# Substitutions in a minibinder against acyl carrier protein

The target is acyl carrier protein from Rhodobacterales.

Target sequence: MPDTITQPALAEILADALADIVETSSGTRPATVNRDASLTSFGLDSLAMVNLVTLIEERLDIELEPELAFNYPTINALADFIGQMQRVPHAQE

Starting binder sequence: MFDIFSKRIQDKLLEFLAFLAKKRLEAREKGESNDEYDYYLFSFRNFFYNLTSEDLYDFLKKHFPDFDEEEIEEMTEIVMEFKSA

Predicted complex (target, then binder):
Amino acid sequence: MPDTITQPALAEILADALADIVETSSGTRPATVNRDASLTSFGLDSLAMVNLVTLIEERLDIELEPELAFNYPTINALADFIGQMQRVPHAQE
Amino acid sequence: MFDIFSKRIQDKLLEFLAFLAKKRLEAREKGESNDEYDYYLFSFRNFFYNLTSEDLYDFLKKHFPDFDEEEIEEMTEIVMEFKSA
Repeated sequence: MPDTITQPALAEILADALADIVETSSGTRPATVNRDASLTSFGLDSLAMVNLVTLIEERLDIELEPELAFNYPTINALADFIGQMQRVPHAQE
Repeated sequence: MFDIFSKRIQDKLLEFLAFLAKKRLEAREKGESNDEYDYYLFSFRNFFYNLTSEDLYDFLKKHFPDFDEEEIEEMTEIVMEFKSA
């Protein structure tokens, strides 16, 4: 994984993961994902939410707790958190 | 109980369940409604039909070692209420 990923690139990765999960759950892939919409507005049950978090973990090679969807309930909010998480350990770049 | 899923998915489902139970207990103590937590707790029903109160209690006690036994018992009761609904 790259040393630093910008928020727009993170949001794109997260939105694509969400679209994949929605397609699996509903049978139809959304053409676009509103990155400021609440994640629950996509109709995800608990299994779908866990699958989403797991897919994001795989694509970014990080570990996430499922509860983060409640603290950062939109794609943009979650992308901001992940971006901050990756920069904090090495603040003296 | 989650035998059809990988261990990774099982562990994450149990972590999410524990989080929801804690938040629902906190909301009950404050007299607050929290429809979002209830939605997700309800959606766990299909995965819990073999779950016993004793197994759930033991998992919650392991996950929340700083909660006393009465709090863990109340969290267990909350989850089992959604299982039976």

Every structure and every change in binding described here is a computational prediction that no measurement has confirmed.

## Mutant 1

With histidine in place of the binder's Phe19 and phenylalanine in place of its Tyr39, this mutant should come out far behind the baseline, which is the starting design. Phe19 in helix 1 rests against target Glu67 and Phe70, while Tyr39 in helix 2 hydrogen-bonds to the backbone of target Leu44. The mutant cannot be placed reliably, so either change could be responsible.

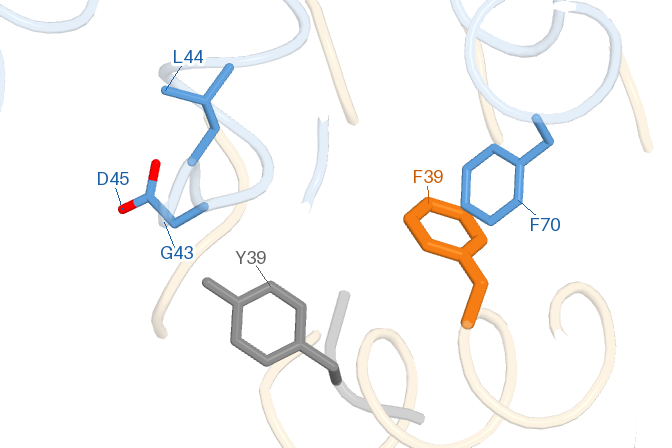
Phenylalanine in place of Tyr39, overlaid on the baseline pose near target Leu44 and Asp45, with the old side chain gray, the new one orange and target residues blue. Only one of the repeated predictions is pictured each time, with dashes for its possible hydrogen bonds; the discussion ignores those that don't recur across predictions.

## Mutant 2

Glutamine in place of Phe16, threonine in place of Glu36 and methionine in place of Tyr39, set against the baseline, leave the baseline a large predicted advantage. No dependable pose emerges. Binder Phe16 covers target Ser46, Met49, Val50, Pro66 and Phe70, a mostly nonpolar patch that plausibly suits a polar amide poorly.

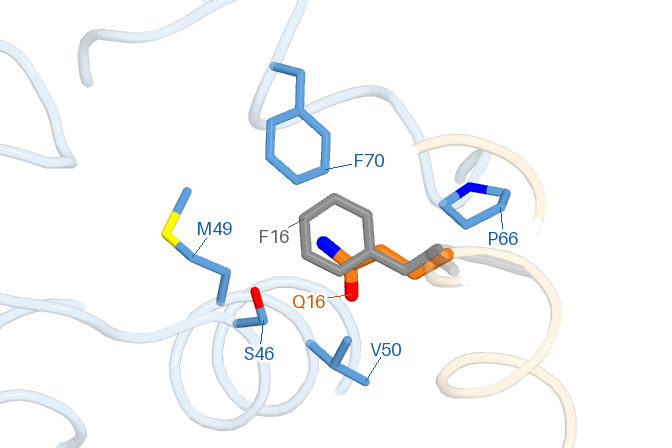
Glutamine in place of Phe16, beside target Ser46, Met49, Val50, Pro66 and Phe70.

## Mutant 3

With glycine in place of Phe16 and valine in place of Tyr37, predicted recognition of the target is poorer. Glycine only grazes target Pro66 and Phe70, and valine loses the tyrosine's contact with Phe70. Both changes uncover nonpolar surface, and glycine may also loosen helix 1.

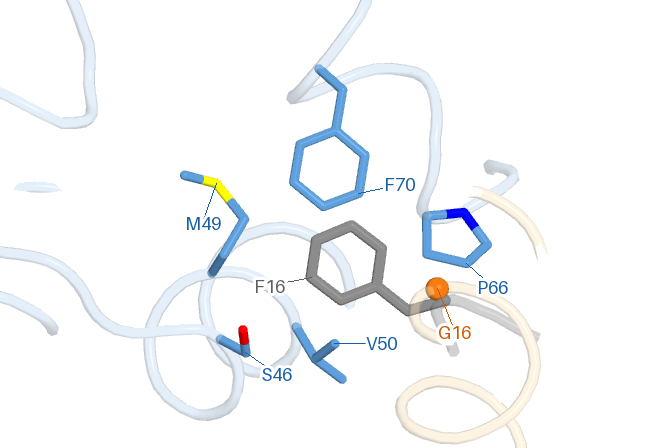
Glycine in place of Phe16, beside target Met49, Val50, Pro66 and Phe70.

## Mutant 4

Leucine in place of Phe19, with valine in place of Leu20, makes predicted binding much weaker. Both binder positions face target Phe70, though Leu20 only brushes it. Smaller side chains may cover that ring less well, but the mutant's pose is too uncertain to tell.

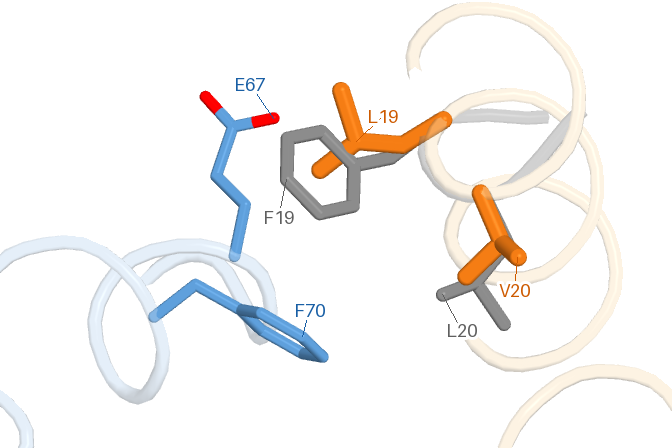
Leucine in place of Phe19 and valine in place of Leu20, overlaid on the baseline pose near target Glu67 and Phe70.

## Mutant 5

Introduced together, leucine in place of Glu15, methionine in place of Phe16 and tyrosine in place of Phe19 are a major setback for predicted binding. These helix 1 positions line the surface around target Pro66 and Phe70. The changes look chemically mild, yet no reliable complex results, and the old contacts do not explain why.

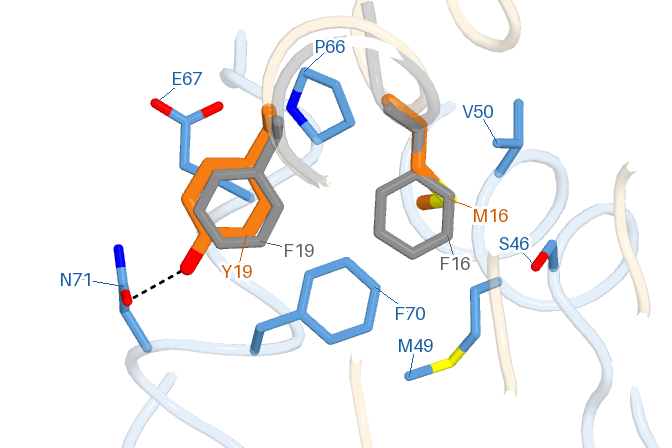
Methionine in place of Phe16 and tyrosine in place of Phe19, near target Met49, Pro66, Glu67 and Phe70.

## Mutant 6

If glutamate in place of Lys12, tyrosine in place of Phe16 and isoleucine in place of Tyr40 are tested together, they should finish far behind the baseline. Binder Lys12 forms a salt bridge with target Glu57 and a hydrogen bond to the backbone of target Leu64. Glutamate would probably repel Glu57, although the uncertain pose and two accompanying changes leave the cause open.

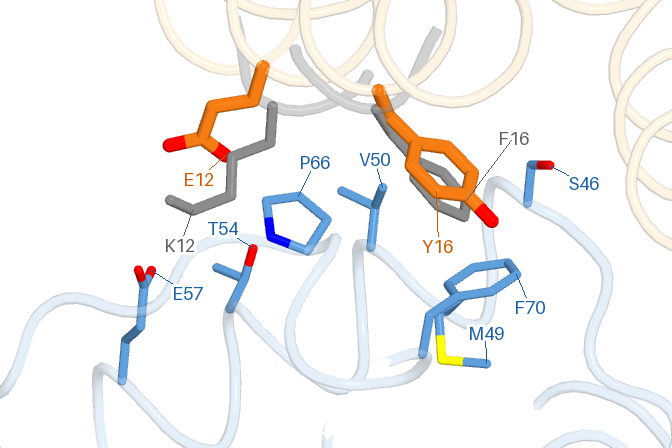
Tyrosine in place of Phe16 and glutamate in place of Lys12, overlaid on the baseline pose near target Val50, Glu57, Pro66 and Phe70.

## Mutant 7

Comparing serine in place of Arg8, tyrosine in place of Phe44 and tyrosine in place of Phe47 with the baseline, the prediction strongly favors the baseline. No trustworthy pose is found. Serine is probably too short to reach target Glu57 and Glu58, the arginine's salt-bridge partners. The tyrosines add hydroxyls to rings that lay against target Ser46 and Leu47.

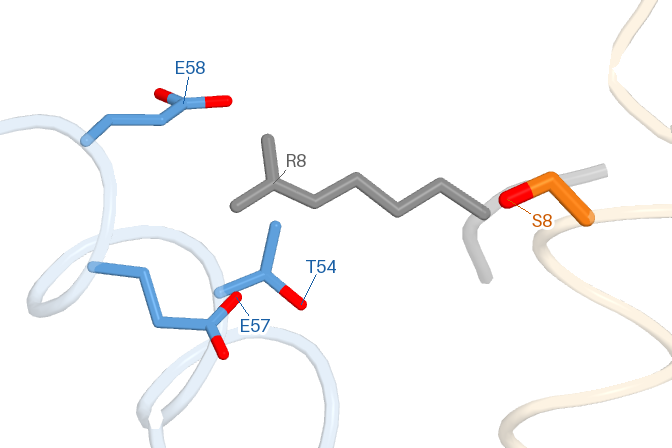
Serine in place of Arg8, overlaid on the baseline pose near target Thr54, Glu57 and Glu58.

## Mutant 8

With serine in place of Met1 and phenylalanine in place of Tyr40, predicted recognition is better, and both substitutions enter the baseline. Binder position 1 makes no lasting target contact either way. Phe40, in helix 2, keeps the tyrosine's contacts with target Thr40, Asp45, Ser46, Met49 and Phe70, including its backbone hydrogen bond to Ser46. Shedding the hydroxyl may suit this snug site, but the contacts alone do not explain the gain.

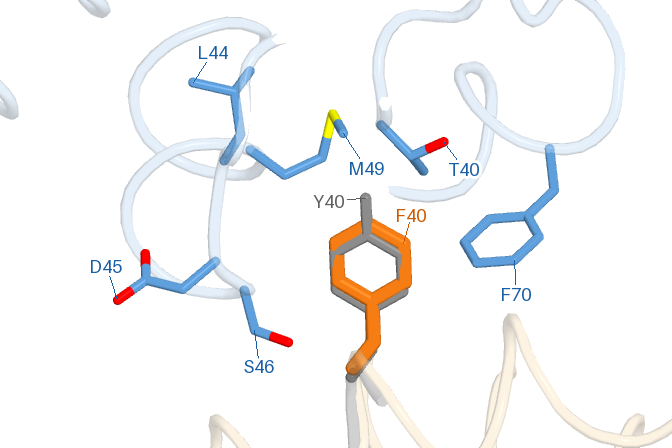
Phenylalanine in place of Tyr40, among target Thr40, Asp45, Ser46, Met49 and Phe70.

## Mutant 9

Tryptophan in place of both Phe5 and Lys12, histidine in place of Tyr37 and alanine in place of Phe44 make predicted binding far weaker, with no settled pose. Tryptophan cannot reproduce the lysine's salt bridge to target Glu57. The other changes alter residues that touched target Leu47, Phe70 and Ser46, so the damage may be shared.

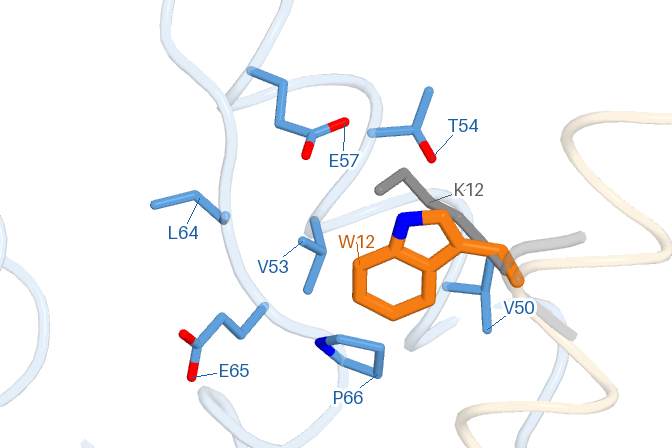
Tryptophan in place of Lys12, near target Val50, Glu57, Leu64 and Pro66.

## Mutant 10

Introduced into this binder, phenylalanine in place of Leu20, asparagine in place of Tyr39 and tyrosine in place of Phe40 are a predicted setback. Binder Phe20 still meets target Phe70, but Asn39 loses its hold on target Leu44, and Tyr40 touches only Phe70. Tyrosine filled this site in the starting design, so its retreat probably depends on the accompanying changes.

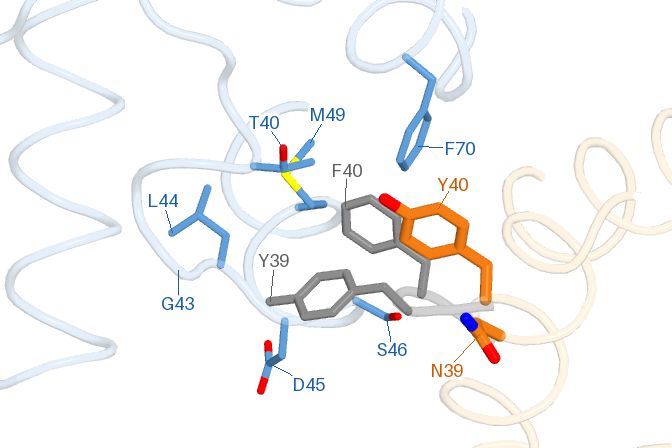
Tyrosine in place of Phe40 and asparagine in place of Tyr39, near target Leu44, Asp45, Ser46 and Phe70.

## Mutant 11

A mutant with valine in place of Glu15, tryptophan in place of Phe19, methionine in place of Phe40 and tyrosine in place of Phe44 should fall far behind the baseline. Its placement is unreliable. Flexible methionine may fill the site between target Ser46, Met49 and Phe70 less well than a flat ring, while tryptophan may crowd target Glu67 and Phe70.

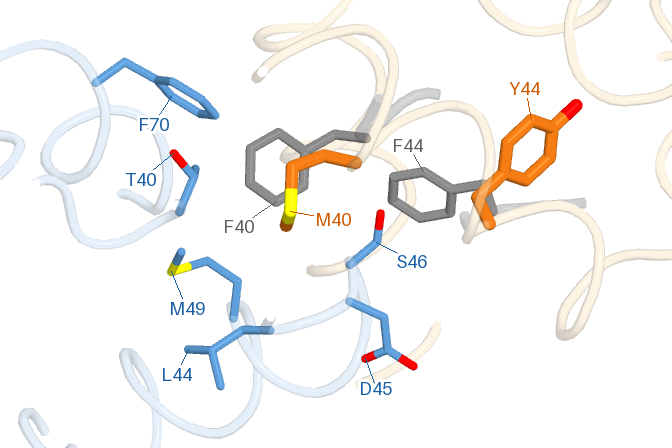
Methionine in place of Phe40 and tyrosine in place of Phe44, near target Asp45, Ser46, Met49 and Phe70.

## Mutant 12

Serine in place of Ile9 and leucine in place of Phe40, weighed against the baseline, give the baseline a wide predicted lead. No convincing complex forms. Serine removes nonpolar bulk that lay against target Val50 and Thr54. Leucine keeps binder position 40 hydrophobic, but may lack the shape that site needs.

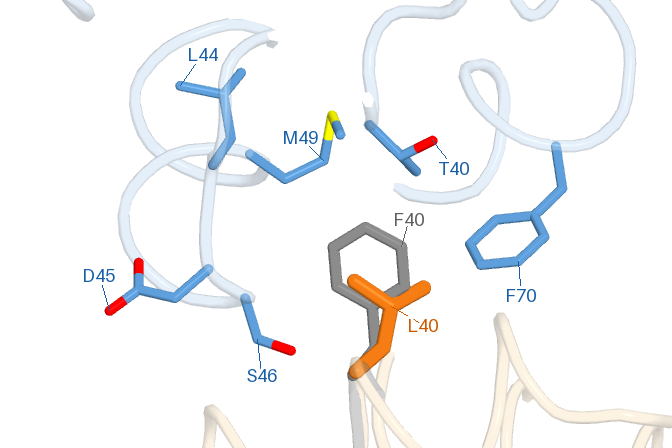
Leucine in place of Phe40, overlaid on the baseline pose near target Thr40, Ser46, Met49 and Phe70.

## Mutant 13

With leucine in place of Ile4, tyrosine in place of Arg8 and arginine in place of His63, predicted recognition improves, and all three join the baseline. Binder Tyr8 trades salt bridges with target Glu57 and Glu58 for a hydrogen bond and close contact with Glu57, suggesting that position 8 needs no charge. Binder positions 4 and 63 make no steady target contact. Binder Lys12 also gains a salt bridge to target Glu65, and binder Glu36 a hydrogen bond to target Thr40, so the credit cannot be assigned to one substitution.

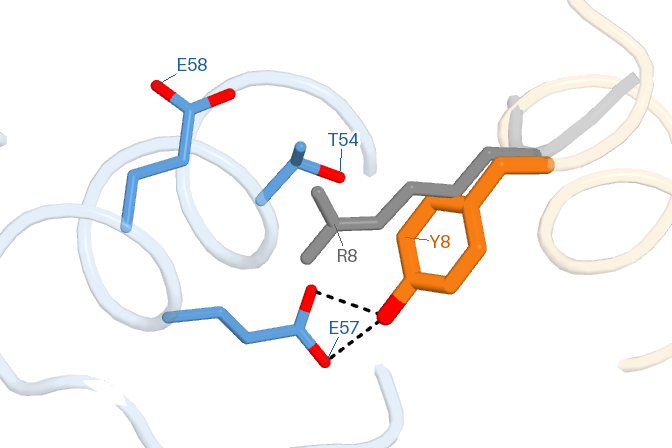
Tyrosine in place of Arg8, beside target Thr54, Glu57 and Glu58.

## Mutant 14

Threonine in place of Ile9, alanine in place of Phe19 and glutamine in place of Phe40 make predicted binding much weaker. Binder Thr9 lets go of target Val50 and Thr54, although Ala19 still touches target Glu67 and Phe70. Binder Gln40 hydrogen-bonds to target Leu44 and Ser46 but gives up the ring's broad contact. The new polar bonds apparently cannot repay the nonpolar contact lost across the mutant.

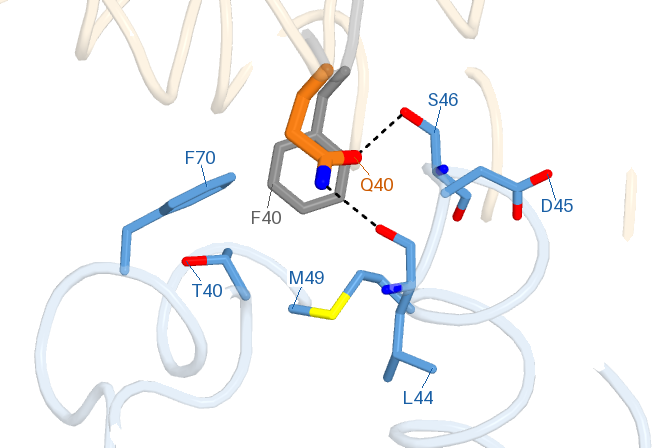
Glutamine in place of Phe40, near target Leu44, Ser46, Met49 and Phe70.

## Mutant 15

Introduced as a pair, asparagine in place of Lys12 and isoleucine in place of Phe40 are a severe predicted setback, leaving the pose unresolved. Short, neutral asparagine cannot form the lysine's salt bridges to target Glu57 and Glu65. Branched isoleucine probably matches the ring's site beside target Met49 and Phe70 poorly.

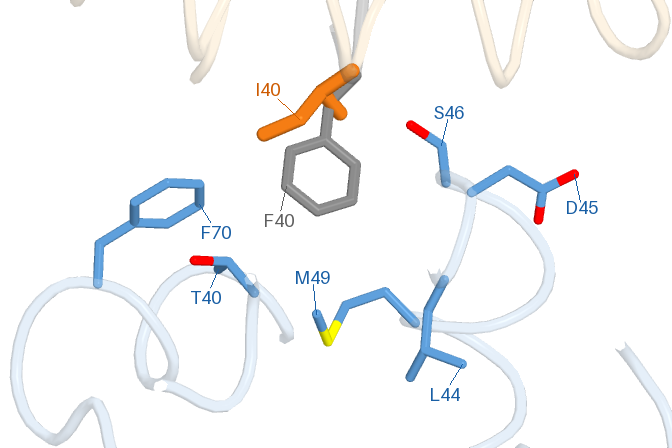
Isoleucine in place of Phe40, overlaid on the baseline pose near target Asp45, Ser46, Met49 and Phe70.

## Mutant 16

If leucine in place of Phe2, Phe16 and Phe44 is tested along with phenylalanine in place of Tyr39, the mutant should come out ahead of the baseline, and all four are kept. Binder Leu16 retains target Ser46, Pro66 and Phe70 but loses Met49. Binder Leu44 still meets target Ser46, and Leu2 makes no steady contact.

Binder Phe39 touches target Asp45 without the tyrosine's hydrogen bonds, so those appear dispensable here, which shifts suspicion in mutant 1 toward the histidine. Binder Arg63 gains a salt bridge to target Glu67 as Lys12 loses its bridge to target Glu65. These mixed changes single out no cause.

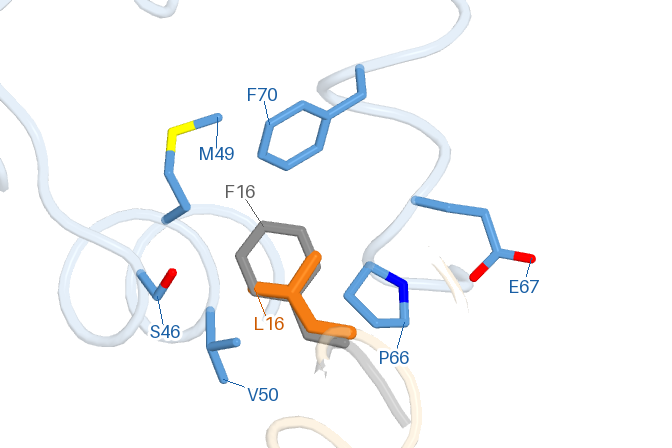
Leucine in place of Phe16, beside target Ser46, Met49, Pro66 and Phe70.

## What the predictions favor

Mutant 16 is the best design overall, with a confidently modelled interface and far better predicted binding than the starting design.

Final binder sequence: SLDLFSKYIQDKLLELLAFLAKKRLEAREKGESNDEYDFFLFSLRNFFYNLTSEDLYDFLKKRFPDFDEEEIEEMTEIVMEFKSA

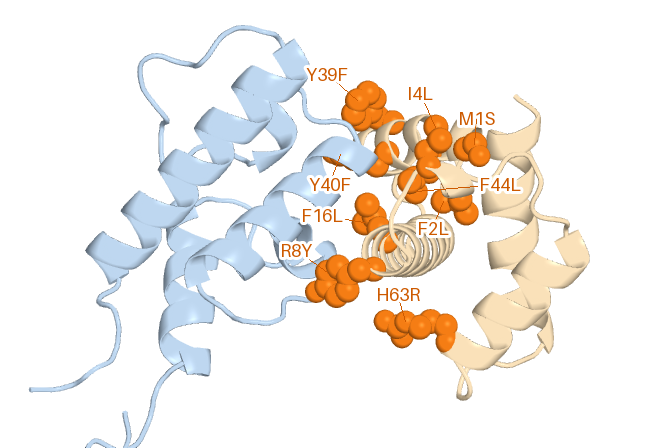
The final complex, with the target pale blue, the binder pale orange and side chains that differ from the start as orange spheres.

Every mutant combines substitutions, so these preferences are inferences. At the center, the predictions favor phenylalanine at binder position 40, against target Thr40, Asp45, Ser46, Met49 and Phe70. Leucine or phenylalanine at binder position 16 and phenylalanine at 19 extend the cover over target Pro66 and Phe70. Binder Phe5, Ile9, Leu13 and Phe47 supply nonpolar contact along target Leu47, Val50 and Thr54, while binder positions 39 and 44 accept phenylalanine and leucine, respectively.

Around this core, the favored polar contacts are binder Lys12 and Tyr8 with target Glu57, binder Ser43 with target Ser46, and binder Arg63 with target Glu67. The changes to avoid, seen only in mutants predicted to bind worse, are replacing binder Lys12 or Phe19, putting a small polar residue at 9, putting glycine, glutamine, methionine or tyrosine at 16, and giving up the aromatic ring at 40.